Student: How does a nanobody grip a surface where greasy side chains sit right beside charges of both signs?

Tutor: That is the problem posed by this site on an ArnR1-like winged helix-turn-helix domain-containing protein from Peptococcaceae bacterium BRH_c8a. Nothing here is assayed: the structures and all effects on binding are a model's predictions.

Student: Here are the sequences, each numbered sequentially, with no antibody scheme.

Target: MACINPDGTLTRPGRSILEAMRQPAPLNQVSTGSGVPLYRVRSVIRELLVAELAYADGELYQVTEKGIEKLDS

Starting nanobody: QVQLQESGGGLVQPGGSLRLSCAASGSTSSIFAMGWYRQVPGKERELVATILDTGRTLFADSARGRFTISRGNAKNTVYLQMNNLKPEDTAVYYCWSYYDAGGVRRTWGQGTQVTVSS

Predicted structure:
Amino acid sequence: MACINPDGTLTRPGRSILEAMRQPAPLNQVSTGSGVPLYRVRSVIRELLVAELAYADGELYQVTEKGIEKLDS
Amino acid sequence: QVQLQESGGGLVQPGGSLRLSCAASGSTSSIFAMGWYRQVPGKERELVATILDTGRTLFADSARGRFTISRGNAKNTVYLQMNNLKPEDTAVYYCWSYYDAGGVRRTWGQGTQVTVSS
């Protein structure tokens, strides 16, 4: 499940998930807030972490500054 | 826990090629991504390339088209093939991994020096 299109823009699931974690949130709240089922959130968030668009702090996830730049573009 | 060991760095002329290797040990079945950062002393590290357990790859713009990333047959080793090397590719290259051990964790190796110079 891709979170970034080949042209560097966010996919719809990637965007929805990043929007849901502008503030620190656990994965279940990211799922609820994004409207994306939890199993897809778990898959997409791994891509966001490796792309440095999100980071994890314990059980909480949050968009990075780079991720905010992607959201605003 | 996951431990990483890089190898393959060295001195190469501009236009040359190098292949970096990263061997993972420990709880390797929990790894979901491996990749490479590079760092020039005094500067922030730069993401270079990533390969996920799905086989999907991601590249920085500076690496796209010149570098490829792959996994070995046992999937405990990742390779970074660097072609058409330029002086600006000179850096310490660090292998890193993300793995799940009761939560997402990240680790990286000790680094291997790549120097591109005439």

Tutor: A target helix presents Arg46, Glu47, Leu49 and Val50, with Glu52 in a loop just beyond. Each step makes swaps in the best nanobody so far, the parent, and is judged against it.

Student: Label Gly103Ile, in CDR3, as a gain, a loss or neutral for binding.

Tutor: A predicted gain. Glycine makes no lasting contact, whereas isoleucine rests against the target's loop at Gly58. Having no side chain, that target residue probably leaves room for a nonpolar group to lie close. Ile103 joins the parent.

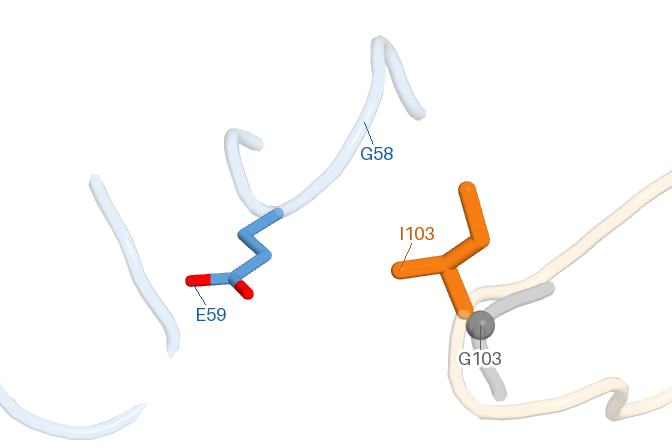
Gly103Ile beside target Gly58 and Glu59, with the old side chain gray, the new one orange and target residues blue. Only one of the repeated predictions is pictured each time, with dashes for its possible hydrogen bonds; the description keeps to bonds found in a majority of the models.

Student: Is Tyr98Arg, also in CDR3, something I'd regret ordering?

Tutor: Probably; predicted binding gets far worse. Arginine still reaches target Leu49 and Val50, but it puts a charge where an aromatic ring covered nonpolar side chains, likely a poor trade. Elsewhere, binder Leu52 gains contact with target Glu47, while binder Leu47 leaves target Glu52.

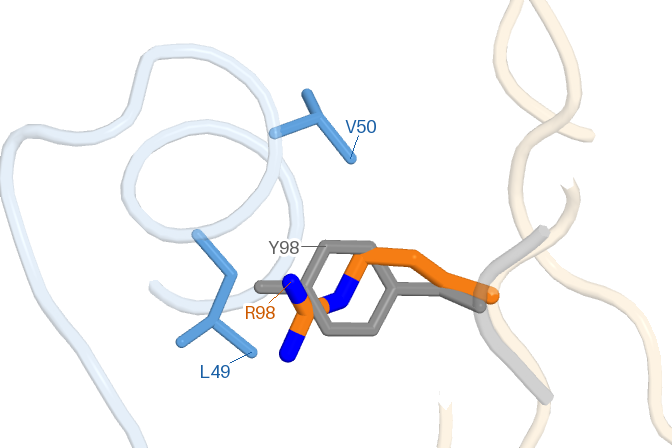
Tyr98Arg with target Leu49 and Val50.

Student: With Arg56Met in CDR2 and Asp100Glu in CDR3 together, would binding suffer?

Tutor: No, it is predicted to improve. Position 56 trades a salt bridge to target Glu47 for packing against that residue and target Met1, which binder Leu58 now touches too. Glu100 keeps aspartate's salt bridge to target Arg46, with a longer reach. Either swap could be responsible, and both enter the parent.

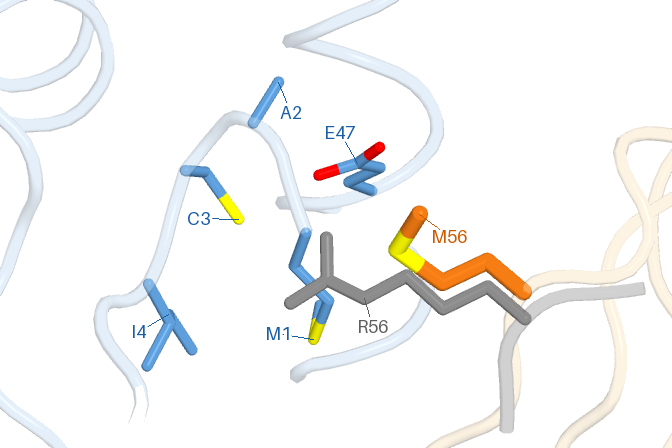
Arg56Met near target Met1, Ile4 and Glu47.

Student: How would you label Phe32Gly, in CDR1?

Tutor: A large predicted loss. The parent's ring lies against target Arg46, and aromatic faces suit arginine's flat, charged tip. Glycine removes that surface, and the model can no longer place the nanobody reliably.

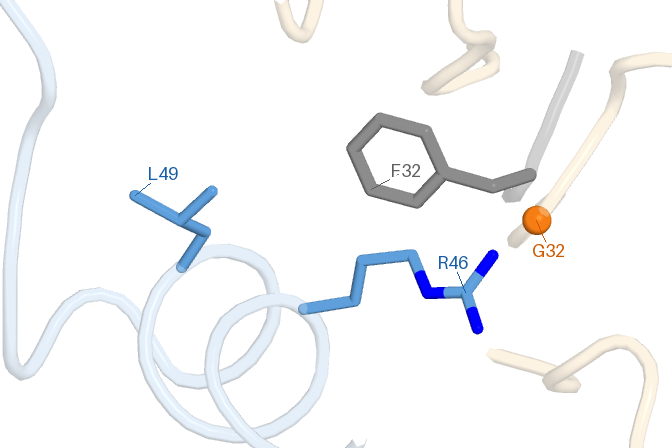
Phe32Gly with target Arg46 and Leu49.

Student: Would I regret ordering Phe32Leu?

Tutor: Probably; expected binding falls sharply. Leucine is hydrophobic and fairly large, yet no dependable binding arrangement emerges. That suggests greasiness alone cannot replace the ring against target Arg46.

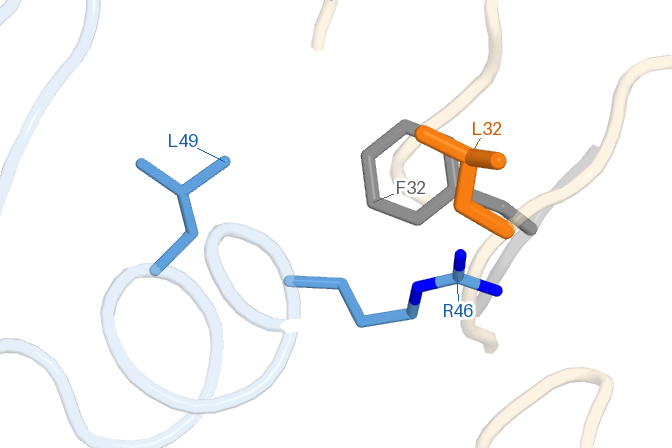
Phe32Leu with target Arg46 and Leu49.

Student: Would binding suffer with Phe32Met plus Ile103Gln?

Tutor: Yes, badly, by prediction. The ring on target Arg46 becomes a flexible chain, and the isoleucine on target Gly58 and Glu59 turns polar. The complex is too uncertain to read new contacts from, and the blame cannot be divided between the swaps.

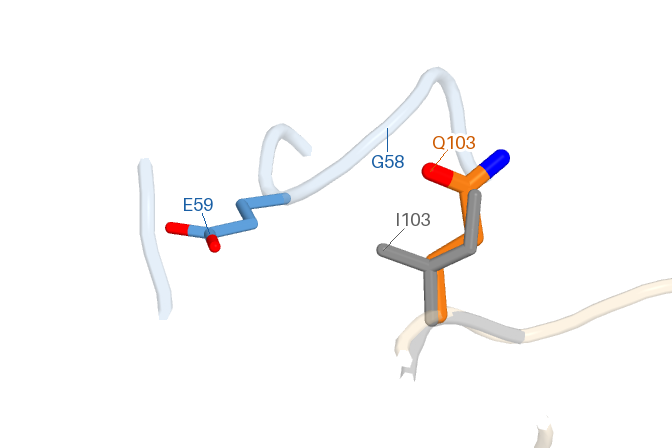
Ile103Gln near target Gly58 and Glu59, with the variant laid onto the parent's pose.

Student: Gain, loss or neutral for Met56Leu with Thr57Asn, both in CDR2?

Tutor: Neutral, as modelled. Leucine keeps methionine's contact with target Met1 but not with Glu47, and binder Leu58 slips off target Ala51. Neither threonine nor asparagine at 57 holds on to the target. This edge seems to tolerate some change, but the parent stays.

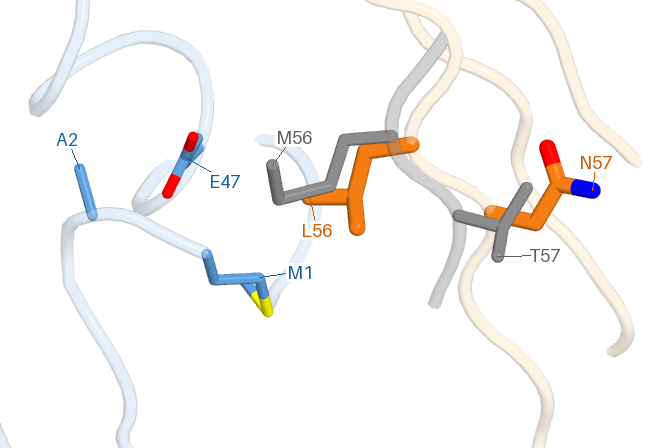
Met56Leu and Thr57Asn near target Met1, Ala2 and Glu47.

Student: Is Phe32Ala an order I'd regret?

Tutor: Probably; computed binding is much worse. A methyl group presumably cannot cover target Arg46 as the ring does, and the nanobody has no convincing placement.

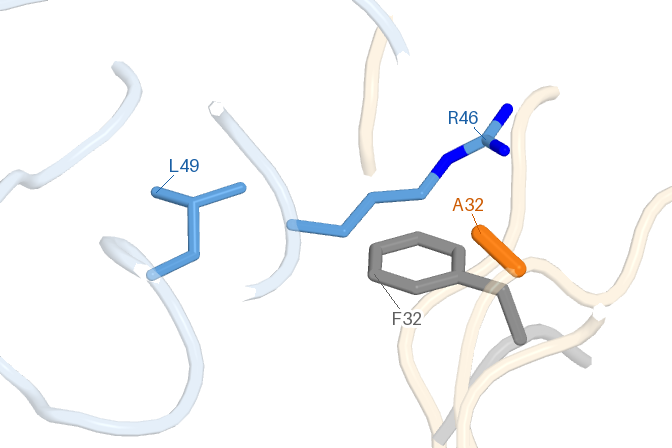
Phe32Ala with target Arg46 and Leu49.

Student: If Leu58Phe were made in CDR2, would binding suffer?

Tutor: Yes, it is predicted to weaken. Both side chains touch target Met1, Val50 and Ala51, so the contacts alone don't explain it. Perhaps the wider, rigid ring fits that space less comfortably.

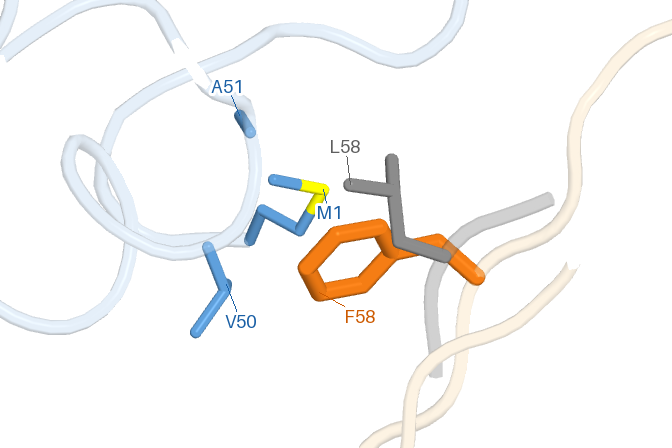
Leu58Phe with target Met1, Val50 and Ala51.

Student: What label goes on Phe32Arg with Trp96Glu in CDR3?

Tutor: A heavy predicted loss, with no trustworthy model of the complex. Arginine replaces the ring beside target Arg46, where like charges could repel. Trp96 only grazes target Val50, but glutamate would bring a charge near that nonpolar spot. Either or both may hurt.

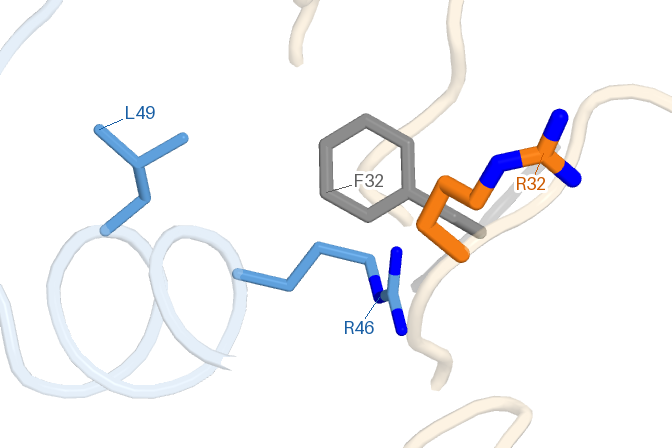
Phe32Arg with target Arg46 and Leu49.

Student: Would I regret Phe32Glu on its own?

Tutor: Probably; predicted binding is far worse. Glutamate does touch target Arg46 and forms a salt bridge with it, but the nanobody shifts. Binder Met56 and Leu58 lose target Met1, and Leu58 also leaves target Val50. New contacts with target Ile4, Ala51 and the backbone of Pro6 apparently don't compensate. Matching a charge seems no substitute for the ring's fit.

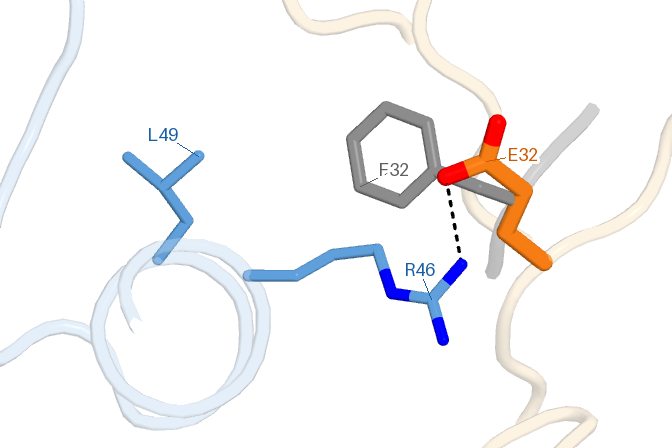
Phe32Glu with target Arg46 and Leu49.

Student: Would Leu58Met make binding suffer?

Tutor: No, it is expected to hold steady. Methionine covers target Met1, Val50 and Ala51 just as leucine does. Its flexible chain may adapt where phenylalanine's ring cannot. The parent keeps leucine.

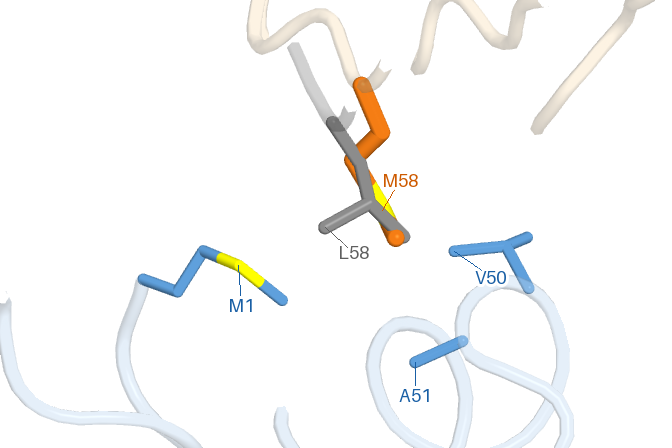
Leu58Met with target Met1, Val50 and Ala51.

Student: Label Phe32Val combined with Glu100Gly.

Tutor: A large loss in the predictions. The pair strips both a ring and a salt bridge from target Arg46, and the nanobody's position becomes uncertain. Other swaps at 32 are damaging alone, so this says little about Glu100 itself.

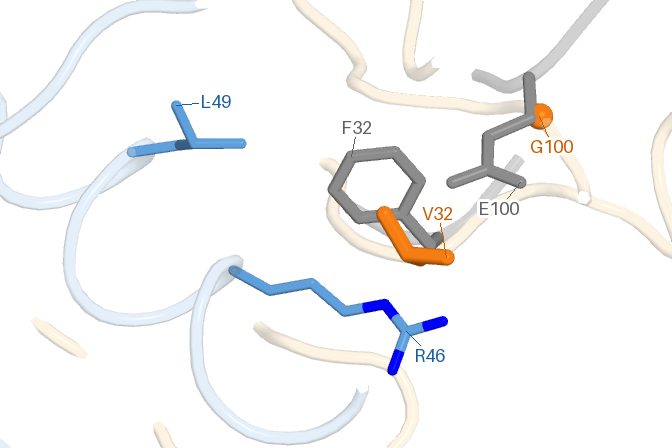
Phe32Val and Glu100Gly with target Arg46 and Leu49.

Student: Would I regret ordering Leu52Ala, in CDR2, with Glu100Leu?

Tutor: Probably; modelled binding drops steeply. Binder Leu52 sits against target Glu47 and Val50, and alanine keeps hold of neither. Leucine at 100 merely brushes target Arg46 and cannot form glutamate's salt bridge. Both losses plausibly matter, though this step cannot separate them.

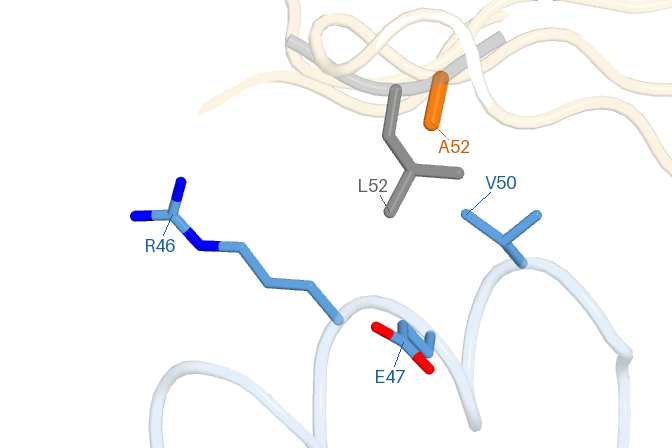
Leu52Ala with target Arg46, Glu47 and Val50.

Student: Would binding suffer from Asp53Ala, in CDR2?

Tutor: No, the prediction is about level. Aspartate's salt bridge to target Arg46 disappears, and binder Leu52 and Leu58 lose target Val50 and Ala51, respectively. Perhaps Glu100 already satisfies the arginine well enough. With nothing gained, Asp53 stays.

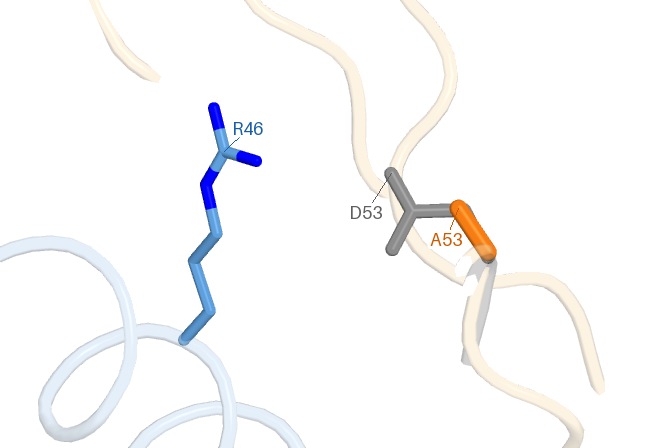
Asp53Ala with target Arg46.

Student: Is Tyr98Lys a gain, a loss or neutral?

Tutor: A large computed loss. Tyrosine spans target Leu49 and Val50, while lysine touches only Leu49. Arginine reaches both and also fares badly, so the likelier shared problem is exchanging a broad ring for a positive charge on this nonpolar patch.

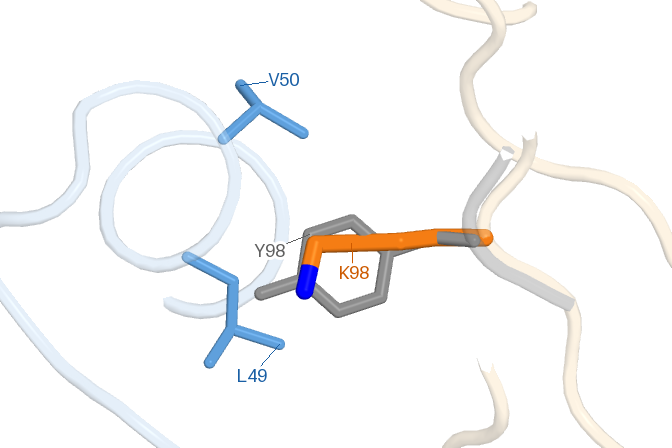
Tyr98Lys with target Leu49 and Val50.

Student: Is Thr50Pro, in CDR2, one I'd regret?

Tutor: Not really; predicted binding is essentially unchanged. Proline meets target Val50 as threonine does. Target Glu52 trades a hydrogen bond from framework Tyr37 for a salt bridge with binder Arg45. Binder Leu52 gains target Arg46, while binder Leu58 loses target Val50. These changes may roughly cancel, and the parent keeps threonine.

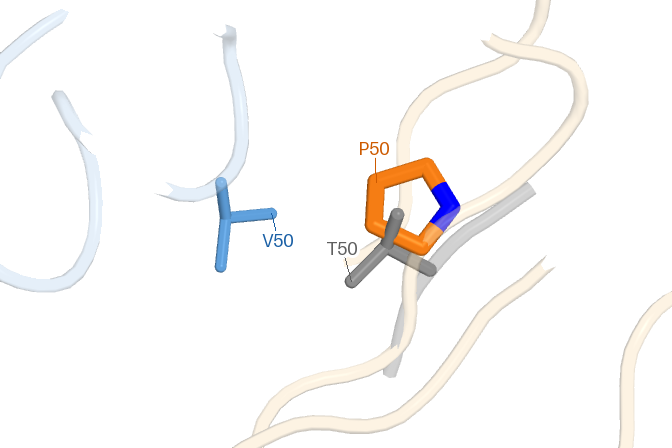
Thr50Pro with target Val50.

Student: If Leu52Ile were made, would binding suffer?

Tutor: No, it should hold steady, according to the model. Isoleucine preserves the packing on target Glu47 and Val50, suggesting that similar nonpolar bulk serves with either branching pattern. Leucine remains in the parent.

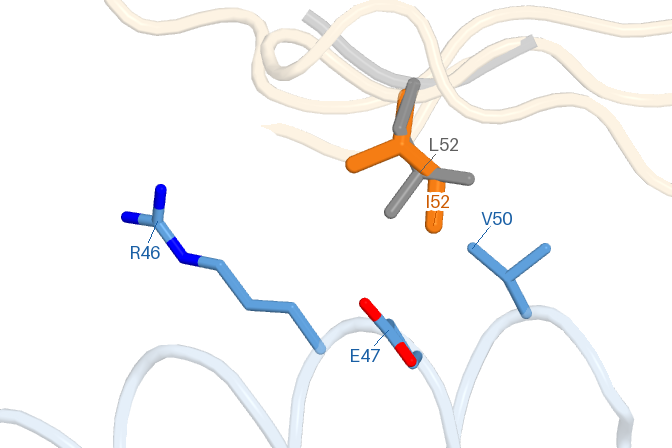
Leu52Ile with target Arg46, Glu47 and Val50.

Student: And the label for Met34Ile, in CDR1?

Tutor: A predicted gain, and it is carried forward. Neither side chain makes steady contact with the target, and binder Leu58 even loses target Met1, so the contacts don't explain it. This position usually points into a nanobody's core, so isoleucine might steady the loop bearing Phe32, but that is conjecture.

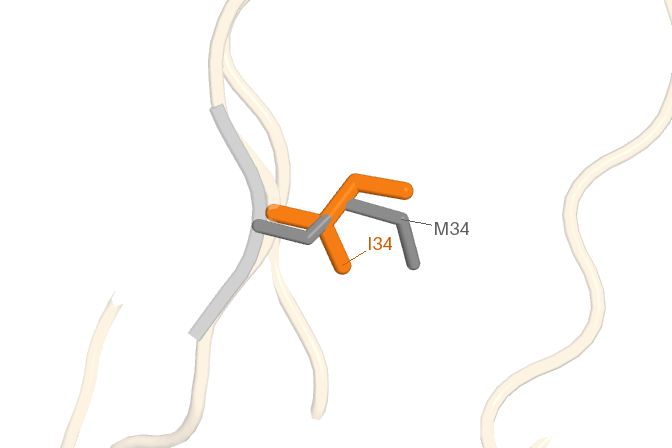
Met34Ile, with no target residue close enough to be drawn.

Student: Which design comes out best overall?

Tutor: The one combining Met34Ile, Arg56Met, Asp100Glu and Gly103Ile. It is predicted to bind far better than the start, with a confidently modelled interface.

Final nanobody: QVQLQESGGGLVQPGGSLRLSCAASGSTSSIFAIGWYRQVPGKERELVATILDTGMTLFADSARGRFTISRGNAKNTVYLQMNNLKPEDTAVYYCWSYYEAGIVRRTWGQGTQVTVSS

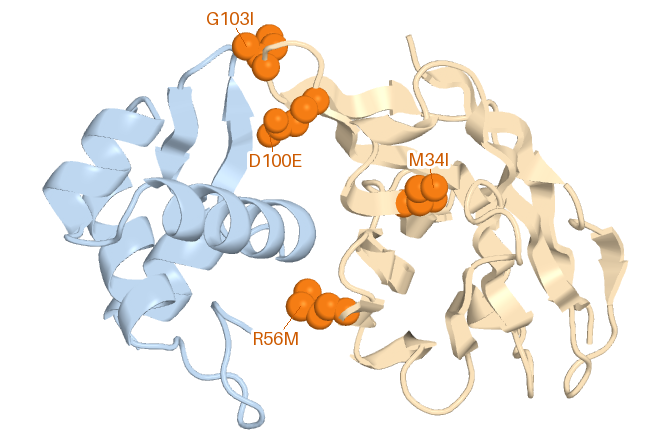
The whole final complex, with the target pale blue, the binder pale orange and side chains that differ from the start as orange spheres.

Student: So what does this target want from a binder?

Tutor: The predictions favor covering its helix closely, with an aromatic ring at two positions. Binder Phe32 lies on target Arg46, and every replacement tried alone, whether small, aliphatic or acidic, is far worse. Binder Tyr98 covers target Leu49 and Val50, where positive side chains are best avoided.

Around target Val50, they favor moderate, uncharged side chains: threonine or proline at binder position 50, leucine or isoleucine at 52, and leucine or methionine, rather than phenylalanine, at 58. At the edges, binder Ile103 adds packing on target Gly58 and Glu59, and binder Val104 rests on target Leu49, Ala56 and Tyr61. Isoleucine at binder position 34 appears to help indirectly.

Binder Met56, against target Met1 and Glu47, and Glu100, paired with target Arg46, are favored as a combination. Avoid shrinking binder Leu52 while also removing that acid. Salt bridges alone are a poor guide, though: the one from binder Asp53 looks dispensable, and one made at the cost of Phe32 comes with much weaker predicted binding.